User: The target is the regulatory protein GemA from Comamonadaceae: MNAPETVNKKPFPKVPAPSSWDATRKRELGLIHMAKAHLGLSREDYEFVIGKVTGTTKTSAADLTHPERELLLQHFKRMGFKVQAKAGAKPLDSRQHKKLRAMWYALAEVGAVERPDSAIDCDRAVEAWAKRQGNGNKVGHIDALRFADSQQLNWLIEEMKAWGQRVKARID
The starting minibinder is: SEELIQAFENFLAQFNFDDDKEEYHFTAFIYEYDGTPYLDFTFRYEGKTYFVTITKENGEVVVRVRVQ

Predicted complex (target, then binder):
Amino acid sequence: MNAPETVNKKPFPKVPAPSSWDATRKRELGLIHMAKAHLGLSREDYEFVIGKVTGTTKTSAADLTHPERELLLQHFKRMGFKVQAKAGAKPLDSRQHKKLRAMWYALAEVGAVERPDSAIDCDRAVEAWAKRQGNGNKVGHIDALRFADSQQLNWLIEEMKAWGQRVKARID
Amino acid sequence: SEELIQAFENFLAQFNFDDDKEEYHFTAFIYEYDGTPYLDFTFRYEGKTYFVTITKENGEVVVRVRVQ
Repeated sequence: MNAPETVNKKPFPKVPAPSSWDATRKRELGLIHMAKAHLGLSREDYEFVIGKVTGTTKTSAADLTHPERELLLQHFKRMGFKVQAKAGAKPLDSRQHKKLRAMWYALAEVGAVERPDSAIDCDRAVEAWAKRQGNGNKVGHIDALRFADSQQLNWLIEEMKAWGQRVKARID
Repeated sequence: SEELIQAFENFLAQFNFDDDKEEYHFTAFIYEYDGTPYLDFTFRYEGKTYFVTITKENGEVVVRVRVQ
């Protein structure tokens, strides 16, 4: 199997080459932990589900056999987890959201902020900055960019333009 | 997007997620940006945070990894 190339090229931990069976176990364990997170299961609920679904007293996925891991994953699918990753969030794609993202990249080009690695990372950076604008502003507190209304987004655009002018970023 | 899921599963097989006392803190998002599919996920492993982006560029699956 040829894994896709990493762009960063930072090495993974050096471990012995896994067997085909060991790779299957590792894949299944990763999927199980991801399903736990995706479904928002508490530790208590997760342990209960393991025991109920497998018909055992086990509370740890690490102790499950391959058939038991398959049963657990099938159950998570019925709870709404897909073996394929579920869509979580899209990059924000309104005209105002795209404007904020473009301005953030312009700020990164002059070193005012760290350059984001992806559009979603960029939106998260803008969101963190927006949250720091406080509760007392004229447009109210902004907890999340995806829920900001047009007036709030326009206010953020004007604030970021002022910032760009101060640091001589190329913001139009 | 089946190619991105396969790459994701192959990536997971390179780690040992069998410490039940650890919170691996998985997050994952699949999305499209400008017509191109992306799968972004993060997790903690052995004290480090991994930020992984999987996408297709010119018909090829590309995996980008950043570690903090």

Expert: All structures and binding outcomes here are computed predictions, not measurements.

User: Consider F17H, where the binder's loop phenylalanine lies against target L29 and G30 and hydrogen-bonds through its backbone to H33. Does it raise, lower or preserve binding?

Expert: It preserves predicted binding, so the start remains the current lead. Histidine keeps those contacts and also leans on target H33 in a shifted pose. Another flat ring apparently serves.

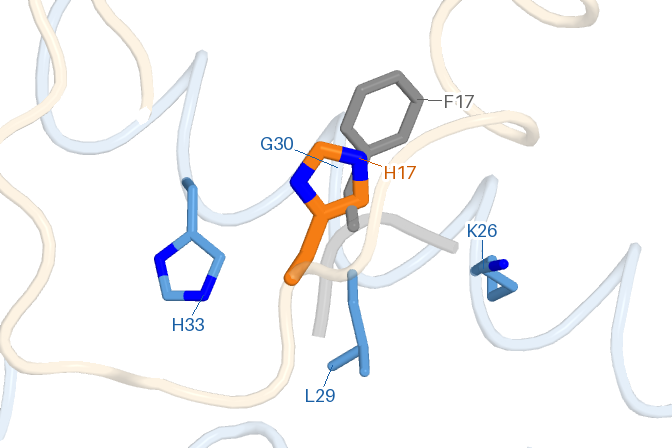
F17H beside target K26, L29, G30 and H33, with the old side chain gray, the new one orange and target residues blue. The close-ups each come from a single predicted structure, whose polar contacts are dashed; some don't hold up in repeat predictions, and the text doesn't count them.

User: Does F17K, at the same spot, represent an improvement?

Expert: No, a large predicted regression, with no reliable pose. A flexible, charged lysine probably cannot replace a ring against target L29 and G30.

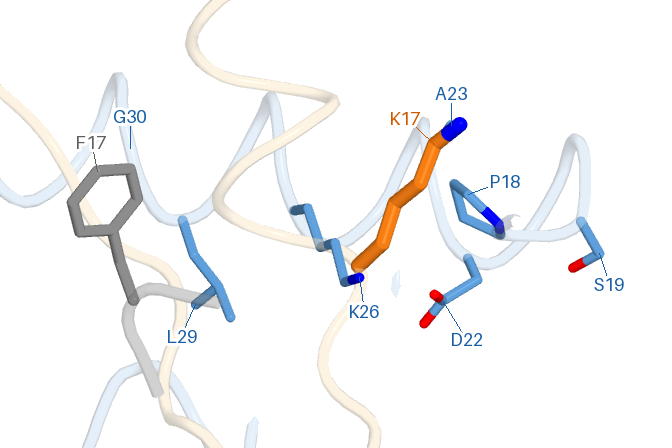
F17K overlaid on the earlier pose, near target K26, L29 and G30.

User: Binder E9, on the helix, touches target R27, and binder R66, on strand 4, forms a salt bridge with target D117. Does E9D with R66I make the binder stickier?

Expert: No, it is predicted to be far less sticky, and its placement is uncertain. Isoleucine cannot keep the salt bridge, though either mutation could be responsible.

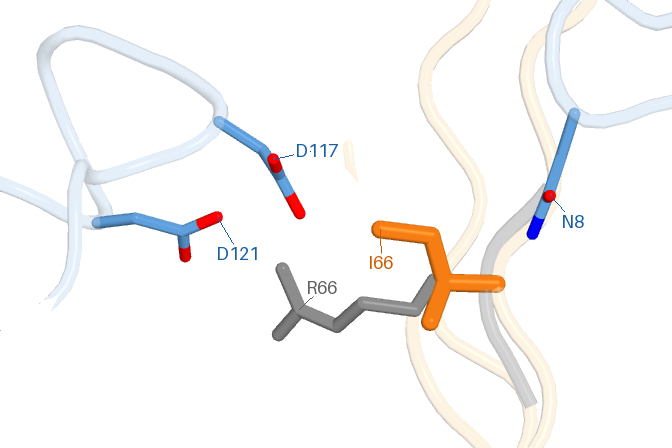
R66I overlaid on the earlier pose, near target N8, D117 and D121.

User: Is E2V with F17R bad news? The binder's helix residue E2 has no lasting target contact, while F17 covers target L29 and G30.

Expert: Yes, very bad news for predicted binding, and no clear pose emerges. The resemblance to F17K suggests that long, positive side chains suit this spot poorly, but E2V may contribute.

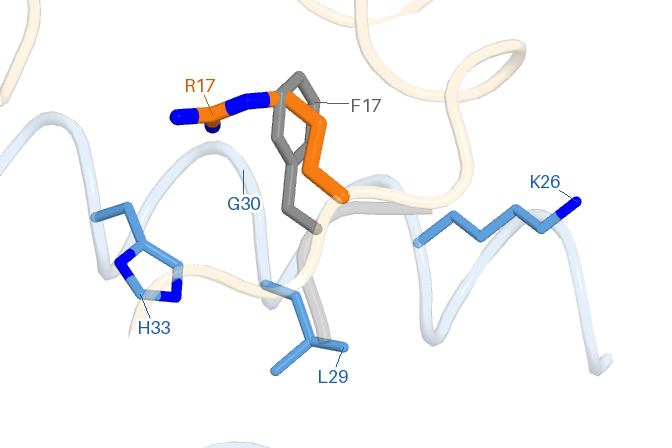
F17R overlaid on the earlier pose, near target K26, L29, G30 and H33.

User: Binder Q14, on the helix, rests on target F12. Would Q14N give a stronger or weaker binder?

Expert: Stronger, by prediction, and it becomes the current lead. N14 has no steady contact here, but the binder shifts and its D20 gains hydrogen bonds to target H33, Y46 and the A61 backbone. The benefit may be indirect.

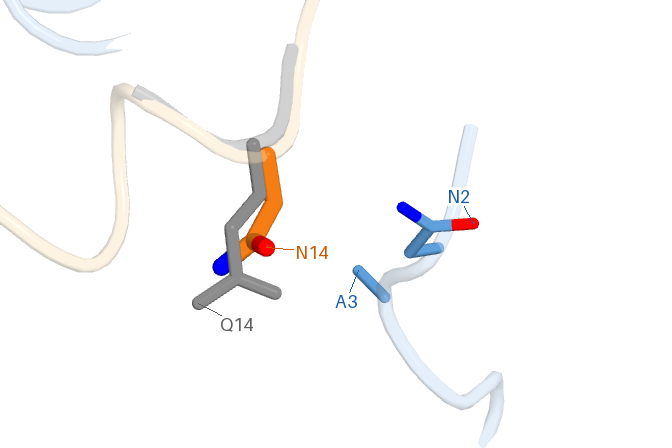
Q14N near target N2 and A3, with the old binder overlaid on the new pose.

User: Binder Y45, on strand 2, makes no consistent target contact. Would Y45Q disrupt binding?

Expert: Yes, predicted binding is severely disrupted, leaving no trustworthy pose. Contacts don't explain this; the ring may support the binder's own fold.

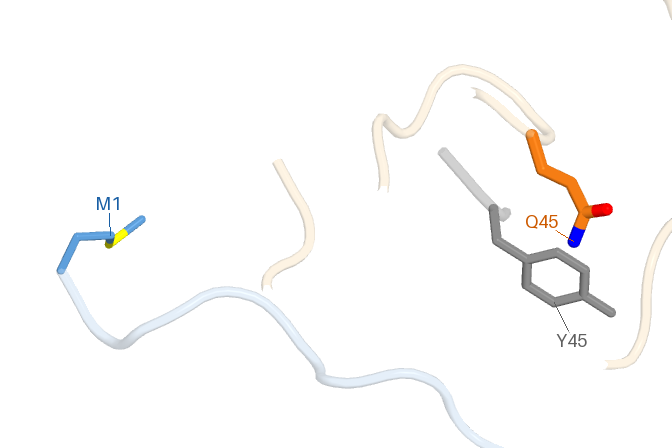
Y45Q with target M1.

User: Consider D18G, at a binder loop residue that grazes target R25, L29 and A62. Does it raise, lower or preserve binding?

Expert: It preserves modelled binding and is not kept. Glycine still grazes target L29 and A62 as the pose shifts, so the aspartate probably adds little.

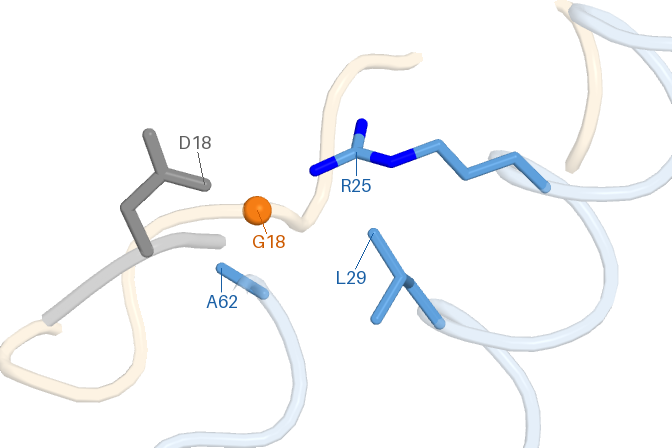
D18G beside target R25, L29 and A62.

User: The binder's loop residue F15 brushes target K26, and its D40, on strand 2, has no regular target partner. Is the F15M plus D40N mutant an improvement?

Expert: No, a predicted regression, without a dependable pose. Neither residue has much contact to lose, so one or both may help shape the binder.

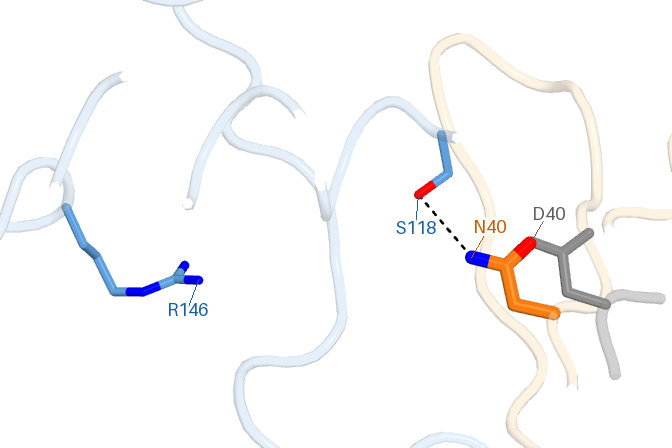
D40N with target S118 and R146.

User: Binder N10, on the helix, touches target V15 and hydrogen-bonds to the backbone of target P16. Does N10W make the binder stickier?

Expert: No, less sticky in the prediction, with no settled placement. Tryptophan probably forfeits the hydrogen bond and crowds this target loop.

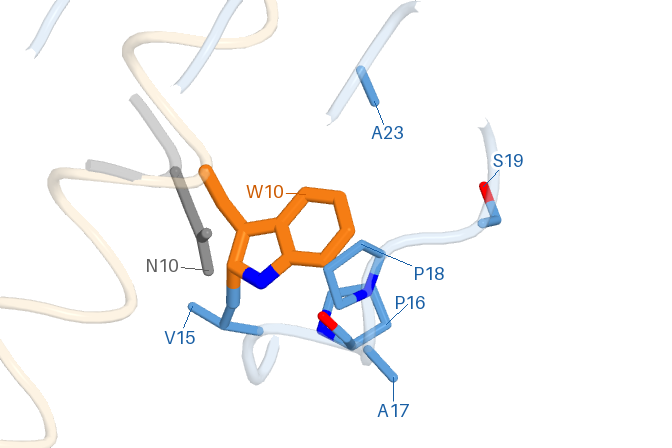
N10W beside target V15, P16, A17 and P18.

User: Binder E9 touches target L31 and forms a salt bridge with R27, while binder D18 skims target R25, L29 and A62. Is E9D with D18E bad news?

Expert: Yes, predicted binding falls. E18 gains a salt bridge to target R25 and rests on A62, but D9 only touches target R27, and contacts with target V83 and Q84 disappear elsewhere. The losses may outweigh the new bridge, though neither mutation is isolated.

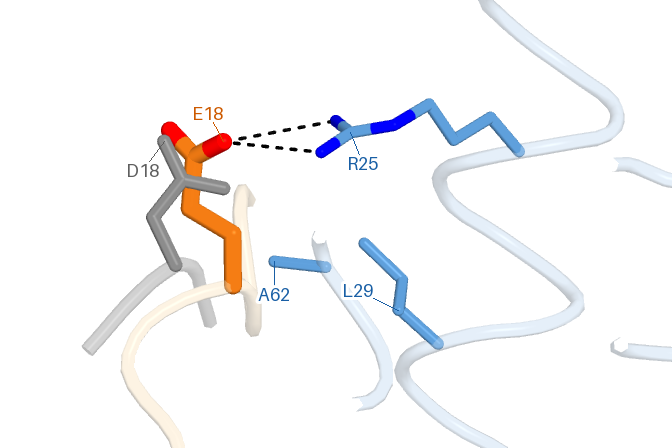
D18E beside target R25, L29 and A62.

User: Binder N16, in the loop, and R64, on strand 4, lightly touch target K26 and V7, respectively. Would N16S with R64Y be stronger or weaker?

Expert: Neither; predicted binding is comparable, and the current lead stays. S16 still brushes target K26, and Y64 meets target K9 and D143 in a shifted pose. The added contacts bring no evident benefit.

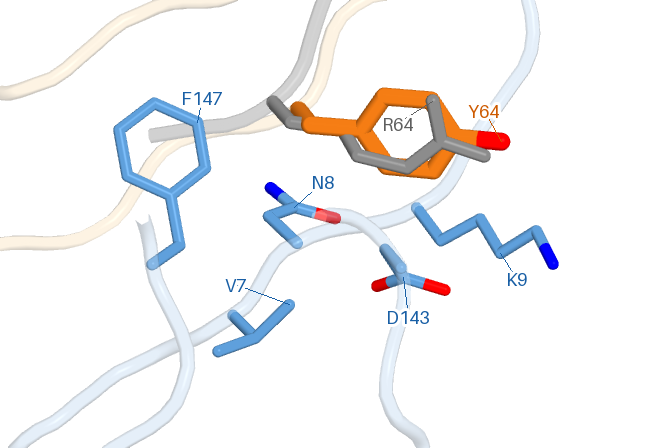
R64Y among target V7, N8, K9, D143 and F147.

User: Binder F41 and Y45, both on strand 2, lack steady target contacts. Would F41L with Y45F disrupt binding?

Expert: No, the pair enhances predicted binding and becomes the current lead. L41 just reaches target M34, F45 stays out of contact, and the pose shifts so that binder I30 and target Q84 form a backbone hydrogen bond. That bond may explain the gain, which neither mutation can claim alone. Unlike Y45Q, Y45F keeps the ring.

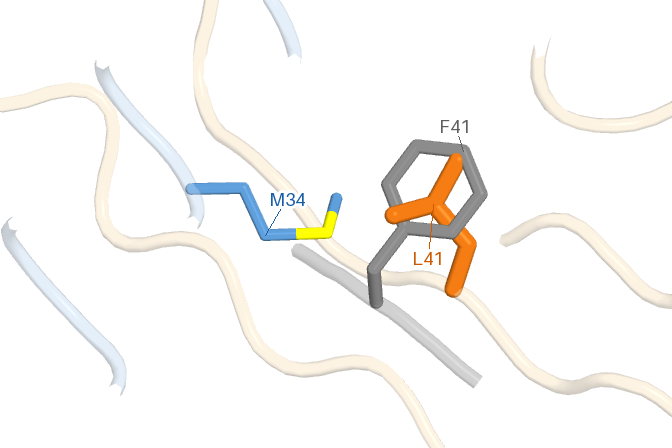
F41L beside target M34.

User: Consider F8M, where the binder's helix presses on target L31 and M34. Does it raise, lower or preserve binding?

Expert: It raises predicted binding and joins the current lead. M8 lies against target M34 and V83, and binder L12 now reaches M34 too. Flexible methionine may fit this hydrophobic patch better than a rigid ring.

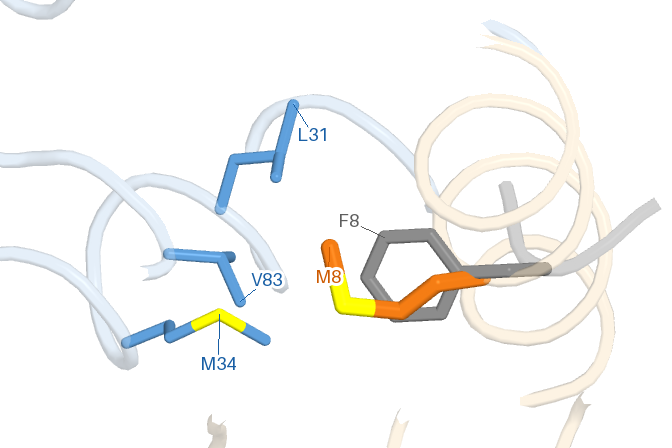
F8M beside target L31, M34 and V83.

User: Binder R64 now grazes target D117. Is R64Y alone an improvement?

Expert: No, computed binding is neither better nor worse, so R64 stays. Tyrosine meets target N8, K9 and F147, but the pose moves and binder A28 loses target V83, perhaps an even trade.

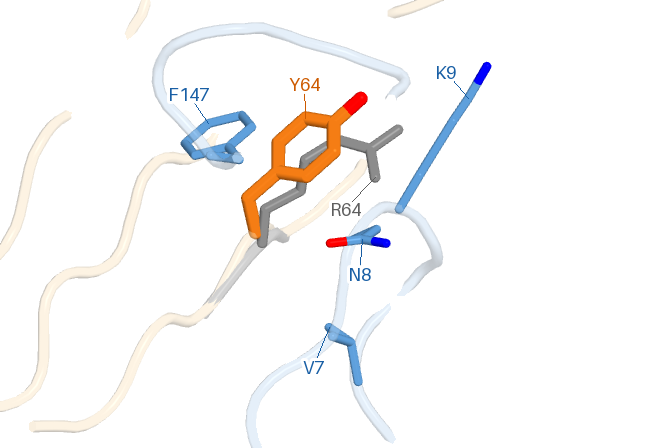
R64Y near target V7, N8, K9 and F147, with the old binder overlaid on the new pose.

User: Binder E9 now lies against target R27 and L31. Does E9S make the binder stickier?

Expert: No, it is predicted to be about equally sticky and is set aside. Serine keeps only target R27, suggesting that reaching L31 from here matters little.

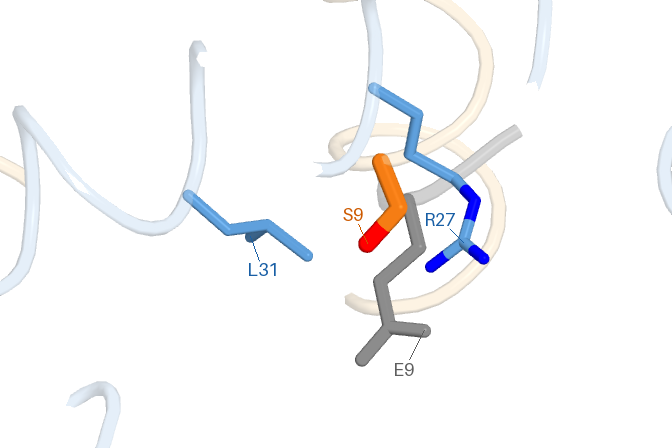
E9S beside target R27 and L31.

User: Binder F17 still covers target L29 and G30, with its backbone bonded to H33. Is F17Y bad news?

Expert: Neither good nor bad for predicted binding, so F17 stays. Tyrosine keeps target L29 and G30 and adds K26, but the H33 hydrogen bond goes, as do binder N16's contacts with target R25 and K26. As with histidine, a ring seems sufficient.

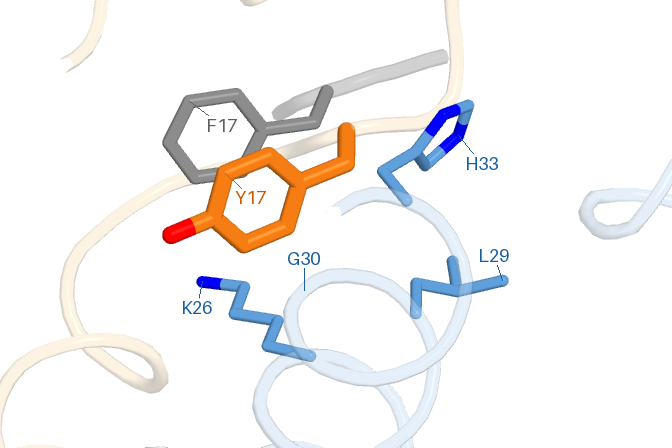
F17Y beside target K26, L29, G30 and H33.

User: Binder A28, on strand 1, sits against target M34 and V83. Would A28Q be stronger or weaker?

Expert: Neither; expected binding is comparable, and alanine stays. Glutamine touches the same residues, so there appears to be room for a longer side chain.

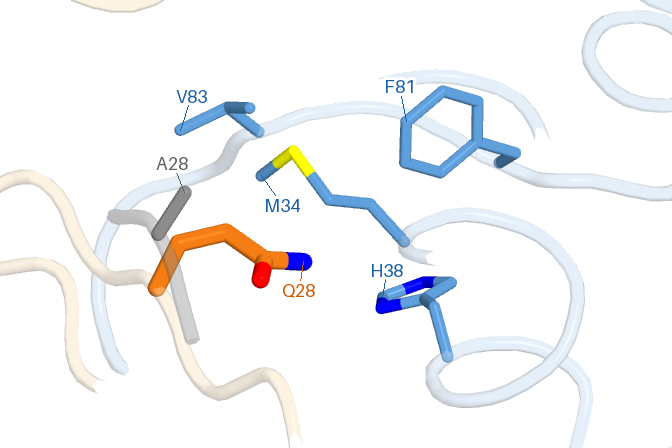
A28Q among target M34, H38, F81 and V83.

User: Binder V65, on strand 4, skims target V7, N8 and F12. Would V65Q disrupt binding?

Expert: No, modelled binding looks undisturbed, and the current lead is unchanged. The pose shifts and glutamine holds no lasting contact, so those light touches seem dispensable.

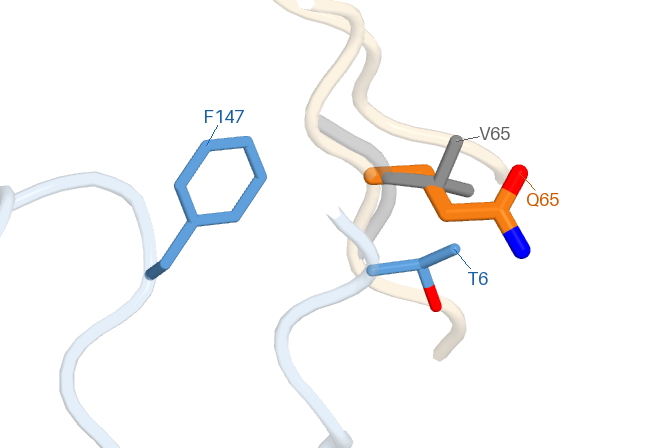
V65Q near target T6 and F147, with the old binder overlaid on the new pose.

User: Consider Y33P, where the binder's strand 1 rests on target P91 and A119. Does it raise, lower or preserve binding?

Expert: It preserves predicted binding and is not adopted. Proline only grazes target R146, but in the shifted pose binder I5, F29 and Y31 gain target V83, Q84 and K86, respectively, which may compensate.

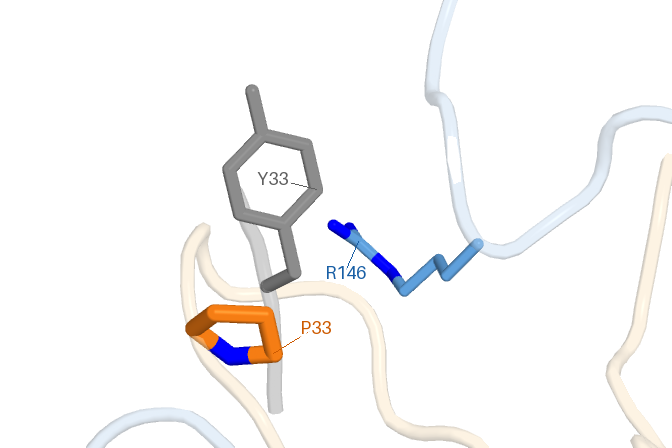
Y33P near target R146, with the old binder overlaid on the new pose.

User: Which design is best overall?

Expert: The mutant carrying F8M, Q14N, F41L and Y45F, predicted to bind far better than the start, with a confidently modelled interface: SEELIQAMENFLANFNFDDDKEEYHFTAFIYEYDGTPYLDLTFRFEGKTYFVTITKENGEVVVRVRVQ

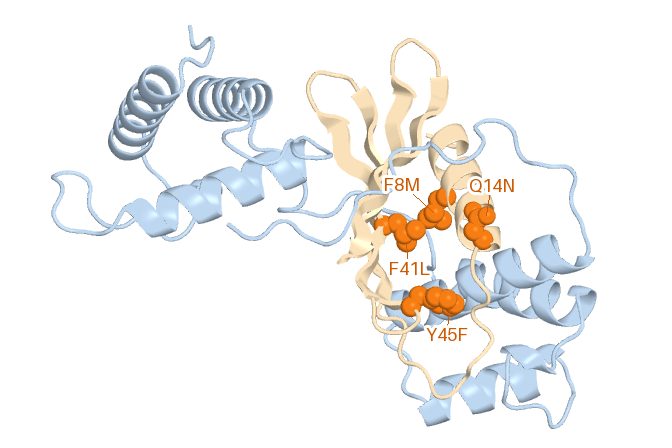
The final complex, with the target pale blue, the binder pale orange and side chains that differ from the start as orange spheres.

User: What does this target want from a binder?

Expert: The predictions favor hydrophobic cover over target L31, M34 and V83, supplied by binder M8, L12, F26, A28, I30 and L39, with methionine preferred to phenylalanine at 8. Beside this patch, binder I30 pairs its backbone with target Q84. Binder position 17 favors a ring against target L29 and G30, whether phenylalanine, histidine or tyrosine, and the polar D20 hydrogen-bonds to target S60.

They also favor asparagine at binder positions 10 and 14, which touch target P16 and F12 in the final model, and leucine at 41 together with phenylalanine at 45. Binder positions 18, 28, 33, 64 and 65 each tolerate the single mutation tried, and 9 accepts serine.

The predictions argue against lysine at 17, tryptophan at 10 and glutamine at 45. F17R, R66I and E9D are also suspect, though each appears only alongside another mutation.